# Tuning a nanobody against a Mos1 transposase HTH domain

A phenylalanine on one of the target's helices sits at the heart of this site, with aliphatic side chains and lysines around it. The target is the Mos1 transposase HTH domain-containing protein from Aromia moschata, possibly just one domain of it.

Target sequence: MLSVQMKQRVNLKFLVKLGKNFSEVYAMLKEVYGNECLSRTQVFELFKRFKQGCETTEDDLRPGKHGKNW

Starting nanobody: QVQLVESGGGSVQAGGSLRLSCAASGSISSLDSMAWFRQAPGKGREGVAVIIAGKFSYDAVKGRFTISQDNAKNTLYLQMNSLKPEDTAMYYCAAVKATDSSSSGSPYGGVEYWGQGTQVTVSS

Computed backbone of the complex, before any changes:
């Protein structure tokens, strides 16, 4: 069974891909998950990680991609 | 495995409305989030709207676009109102589904699905 934390990480990455900034991402996750939301620090660290990954290039995404052209 | 197919694109005069549809081959209730992206010729892809966990929707287009989903029809919608020539783009449906990542080492533990896109052209 997938944990609520795993689902939040996936949604966080999706929001970063949409171009949302940290404050927007945290507010959106908090609104969806309430008391089960990842801490602000956890969201910030993941946000930085995913934003850096989205900025590095498509080359880092080549292996293991599915249904992705960007 | 989910396949996403967009439809409803076309040409419209500025100020008009269009509703895009994204039909899914699997149950969209099993997806963790769905979104619409767009890409104009010569520009980067940008997010337009998202539904997170089937509950909360957000849009980037100053309240002119509304995202919704109909789980019974396995369809995601984008209602576009007050269209402007700057909205001209290829519009893509996208989704993400969380997976167990403990065995794979994946940092976010999910799979992304993308449609092939539908063209929207807004003339002045």

Nothing here was measured: the structures were modelled, and each mutation's effect was inferred from the predicted interface. Numbering runs sequentially along each chain, not by an antibody scheme.

At the start, that phenylalanine, the target's Phe14, was surrounded by the binder's Ser33, Ala35, Phe37, Val50, Ala94 and Val96. Each variant was built on, and compared with, the baseline, meaning the best design so far.

## 1. I52T

With I52T, predicted binding was weaker. The binder's Ile52, in CDR2, had rested against the target's Asn11, Leu15, Met28 and Val32, and the variant could not be placed reliably. Threonine is smaller and more polar, probably a poor match for this mostly greasy patch.

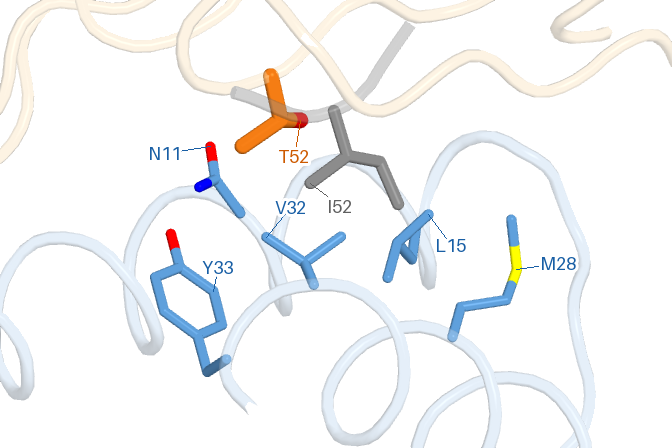
I52T beside the target's Leu15, Met28 and Val32, with the old side chain gray, the new one orange and target residues blue. These views use one predicted model apiece and draw its polar contacts as dashes; the description keeps to bonds found in a majority of the models.

## 2. I52L

I52L scored above the baseline and was kept. Leucine touched the same target residues as isoleucine, while the binder's Tyr108 lost contact with the target's Val10. The contacts don't explain the gain, though leucine branches farther from the backbone and may fit the patch better.

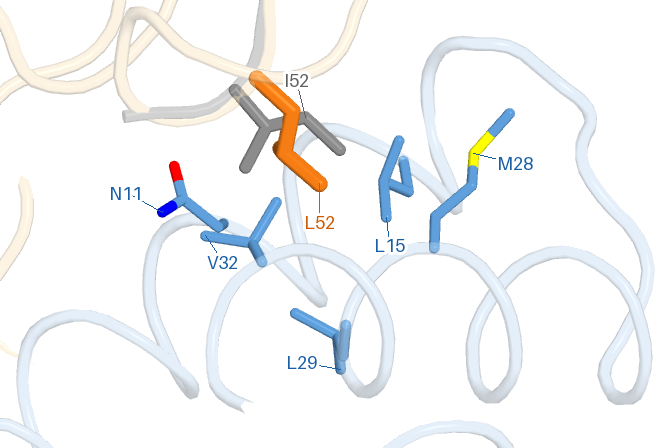
I52L with the target's Asn11, Leu15, Met28 and Val32.

## 3. A35P

Computed binding went down sharply with A35P. In the baseline, the binder's Ala35, in CDR1, lay against the target's Phe14 and Leu18; with proline, no trustworthy binding arrangement emerged. Proline removes a backbone NH and may have distorted the strand supporting this contact.

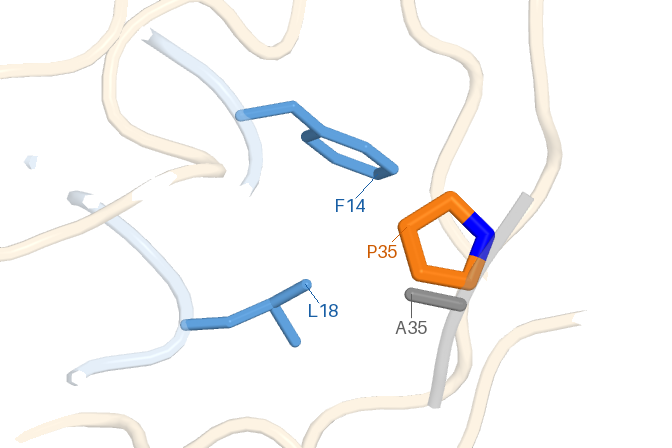
A35P, overlaid on the earlier pose, near the target's Phe14 and Leu18.

## 4. A35M, A53T and D100Y

Together, A35M, A53T and D100Y scored far below the baseline and left the docking uncertain. The binder's Ala53 (CDR2) had only grazed the target's Asn11, Val32 and Tyr33, and its Asp100 (CDR3) the target's N-terminal end. Methionine crowding the target's Phe14 and Leu18 is a plausible cause, but no mutation was isolated.

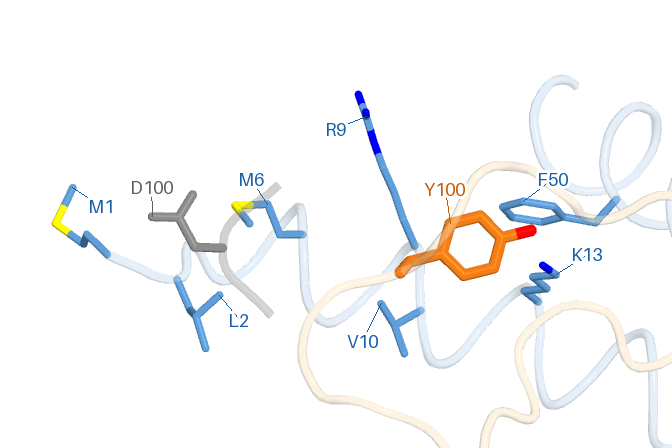
D100Y, overlaid on the earlier pose, near target residues including Met1, Leu2 and Met6.

## 5. A35S

A35S was predicted to be harmful. Serine still touched the target's Phe14 but lost Leu18, and a new hydrogen bond from the binder's Tyr58 to the target's Lys20 did not compensate. This position seems to want a side chain that is both small and nonpolar.

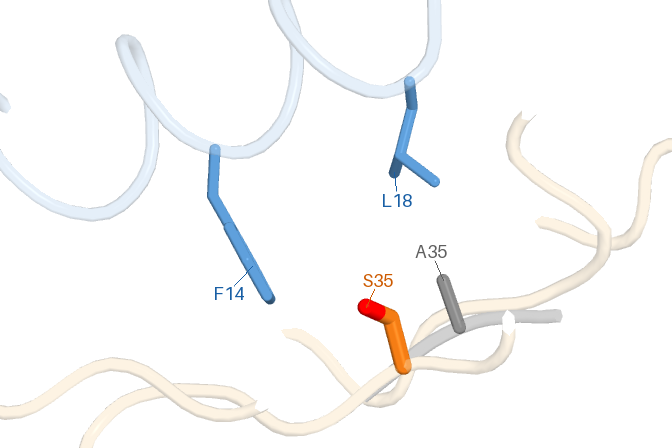
A35S next to the target's Phe14 and Leu18.

## 6. L52K and Y108N

Pairing L52K with Y108N made predicted binding much weaker, and the model could not settle on a placement. Lysine put a charge where leucine had met the target's Leu15, Met28 and Val32, while asparagine replaced a CDR3 ring that had touched the target's Phe50. I suspect the buried charge, though either could have contributed.

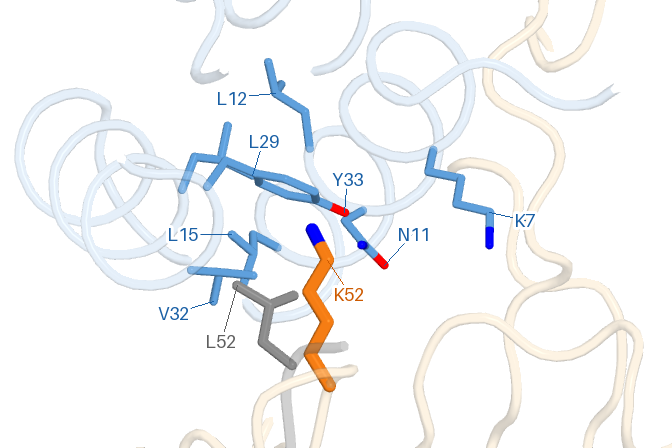
L52K, overlaid on the earlier pose, near the target's Asn11, Leu15 and Val32.

## 7. S33N and E112D

The combination of S33N and E112D was predicted to be very harmful, again with no dependable complex. The binder's Ser33 (CDR1) had hydrogen-bonded to the target's Asn11 and touched Phe14, and its Glu112 (CDR3) had formed a salt bridge with the target's Lys17. Asparagine may be too bulky, aspartate too short, or both.

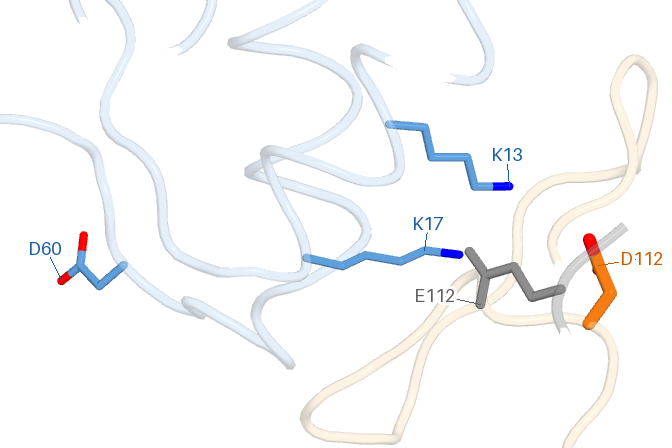
E112D near the target's Lys13, Lys17 and Asp60.

## 8. L52I, Y108S and E112D

With L52I, Y108S and E112D, computed binding went down a long way. The binder moved: Ile52 missed the target's Met28, Ser108 no longer met its Phe50, and Asp112 lost the bridge to its Lys17. Some contacts with the target's Phe14 and Leu18 also vanished. Undoing the helpful leucine probably accounts for only part of this.

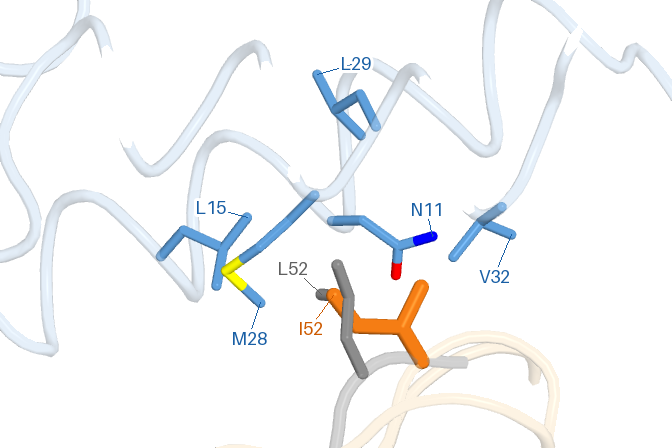
L52I with the target's Asn11, Leu15, Met28 and Val32.

## 9. D32E, T99V and Y108D

The variant carrying D32E, T99V and Y108D scored level with the baseline and was not kept. In CDR1, Glu32 traded the salt bridge with the target's Lys7 for a hydrogen bond to Asn11. In CDR3, Val99 stayed peripheral, Asp108 still touched the target's Phe50 and added a salt bridge to Lys13, and the binder's Ala98 lost its contacts. Gains and losses may have cancelled, but a ring at 108 was not essential here.

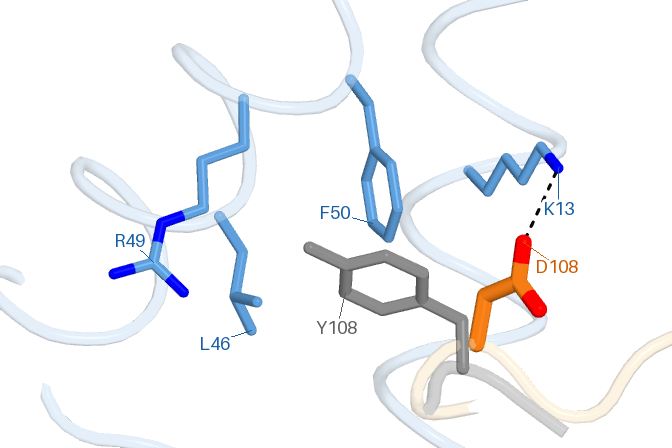
Y108D near the target's Lys13 and Phe50.

## 10. S104G

S104G was predicted to be harmless, but was not carried forward. The binder's Ser104, in CDR3, had no consistent partner, and glycine merely brushed the target's Asn69, so little was at stake.

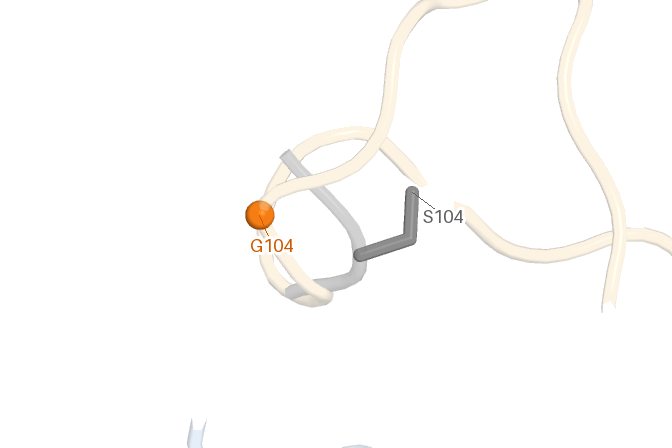
S104G, with the old binder overlaid on the new pose and no target residue close enough to draw.

## 11. E112Y

Predicted binding was stronger with E112Y, which joined the baseline. The binder gave up its salt bridge to the target's Lys17, but tyrosine lay against Lys13, Phe14 and Lys17 and hydrogen-bonded to the backbone of Val10. Lysine side chains have long hydrocarbon stems, so a ring can plausibly gain more here than an exposed charge pair.

The binder also resettled. Its Gly47 backbone and Tyr58 gained hydrogen bonds to the target's Lys20 and Glu24, respectively, while its Phe37 left the target's Phe14 and Lys17.

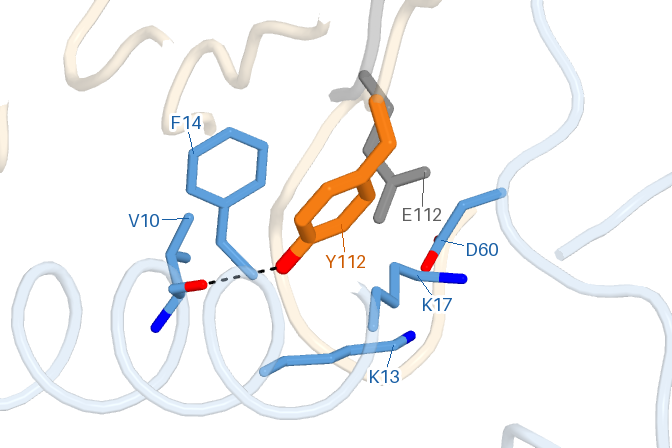
E112Y with the target's Val10, Lys13, Phe14 and Lys17.

## 12. D32E and A98L

Computed binding went up with D32E plus A98L, and both were kept. Glu32 again exchanged the target's Lys7 for a hydrogen bond to Asn11. In CDR3, Ala98 had touched only the target's Val10, whereas leucine also reached Leu2 and Lys7. The binder's Arg45 and Ala94 lost the target's Trp70. Added hydrophobic coverage is an appealing explanation, but neither mutation was tested alone.

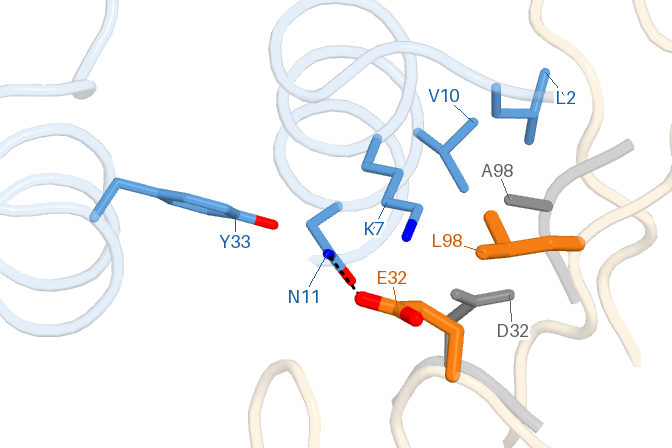
A98L and D32E near the target's Leu2, Lys7, Val10 and Asn11.

## 13. V111N

V111N left predicted binding about unchanged and was dropped. The binder's Val111, in CDR3, had no lasting contact, and asparagine only skimmed the target's Lys65 and Asn69. A repositioning brought the binder's Ala94 back to the target's Trp70, without evident benefit.

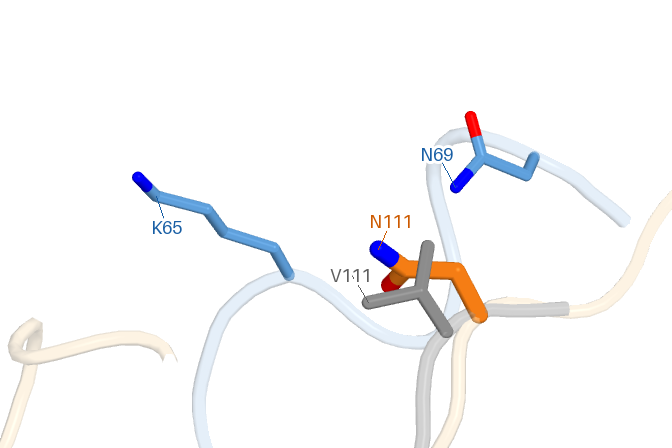
V111N near the target's Lys65 and Asn69.

## 14. F56L

F56L scored on a par with the baseline, so phenylalanine stayed. At this CDR2 position, leucine kept the same contacts with the target's Met28, Glu31 and Val32, suggesting that aromaticity added little.

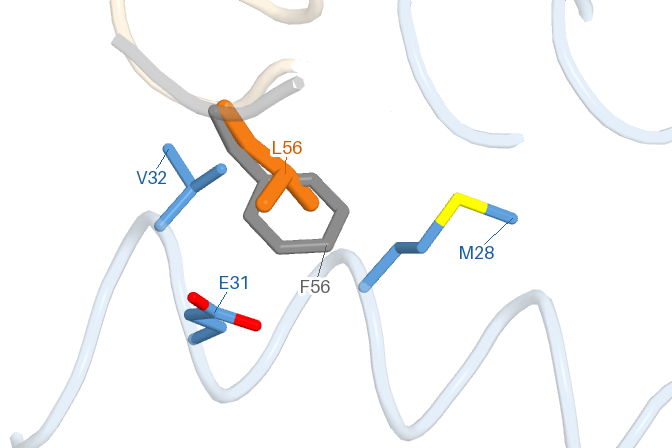
F56L against the target's Met28, Glu31 and Val32.

## 15. L52F and F56Y

L52F with F56Y scored below the baseline. Phe52 lost the target's Asn11, and Tyr56 retained only Val32, losing Met28 and Glu31. Two enlarged neighbors may have crowded each other, though their effects can't be separated.

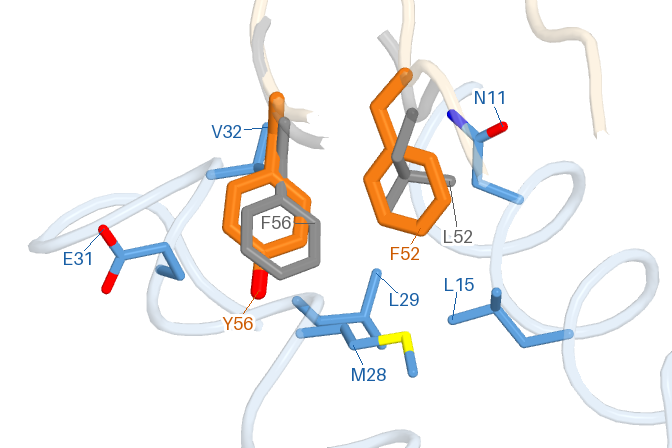
L52F and F56Y near the target's Asn11, Leu15, Met28, Glu31 and Val32.

## 16. M34V, F56P and D100F

As a set, M34V, F56P and D100F were predicted to be helpful and became the baseline. Val34 (CDR1) only grazed the target's Phe14, as methionine had, and neither Pro56 nor Phe100 held a regular contact. The new contacts were elsewhere: the binder's Val50 met the target's Met28, Lys55 met Glu31, and Arg45 regained Trp70. Proline may have reshaped CDR2, but the benefit can't be assigned to one mutation.

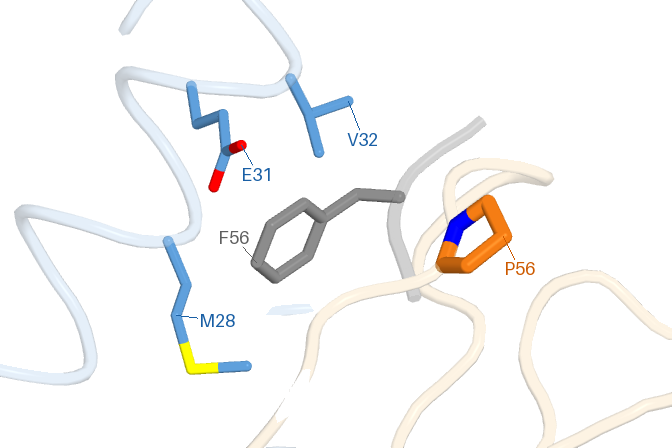
F56P near the target's Met28, Glu31 and Val32.

## 17. Y112F

Computed binding held steady with Y112F, and tyrosine was retained. Phenylalanine lost the hydrogen bond to the target's Val10 backbone but still lay against Lys13, Phe14 and Lys17. This suggests that the ring, more than the hydroxyl, supplied the earlier gain.

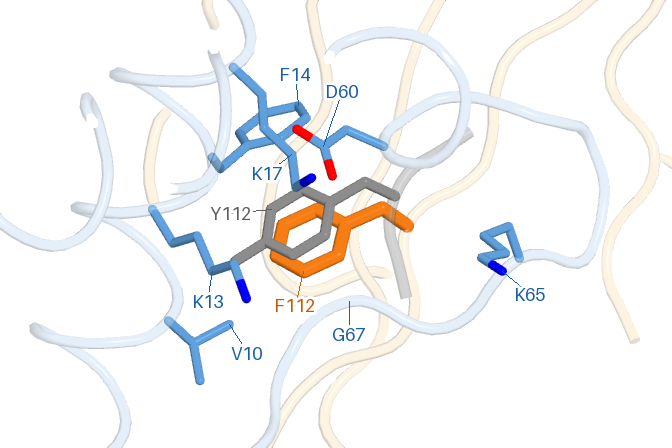
Y112F with the target's Val10, Lys13, Phe14 and Lys17.

## What the predictions favor

The best design was variant 16, carrying D32E, M34V, I52L, F56P, A98L, D100F and E112Y. Its predicted binding was much stronger than the starting nanobody's, and its interface was modelled with confidence.

Final sequence: QVQLVESGGGSVQAGGSLRLSCAASGSISSLESVAWFRQAPGKGREGVAVILAGKPSYDAVKGRFTISQDNAKNTLYLQMNSLKPEDTAMYYCAAVKLTFSSSSGSPYGGVYYWGQGTQVTVSS

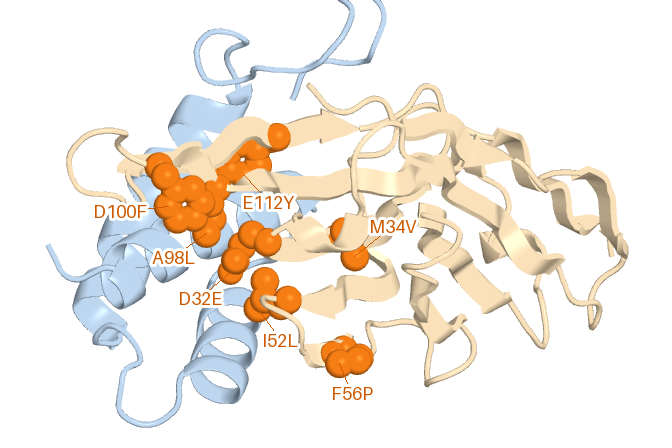
The final complex, with the target pale blue, the binder pale orange and side chains that differ from the start as orange spheres.

The predictions favor close nonpolar coverage of the target's Phe14 and its neighbors. The clearest preferences on the binder were alanine at 35 against Phe14 and Leu18, leucine at 52 against Leu15, Met28 and Val32, and an aromatic ring at 112 across Lys13, Phe14 and Lys17.

With less direct support, they favor the binder's Leu98 over the target's Lys7 and Val10, Glu32 and Ser33 hydrogen-bonding to Asn11, and Lys55 forming a salt bridge with Glu31. The binder's framework residues Phe37, Arg45 and Trp114 covered the target's Trp70 but were never varied. Binder positions 56, 104 and 111 tolerated some change.

The modelled results argue against proline or serine at binder position 35 and threonine at 52. Methionine at 35, lysine or phenylalanine at 52, asparagine at 33 and aspartate at 112 are also best avoided, although each appeared only alongside other mutations.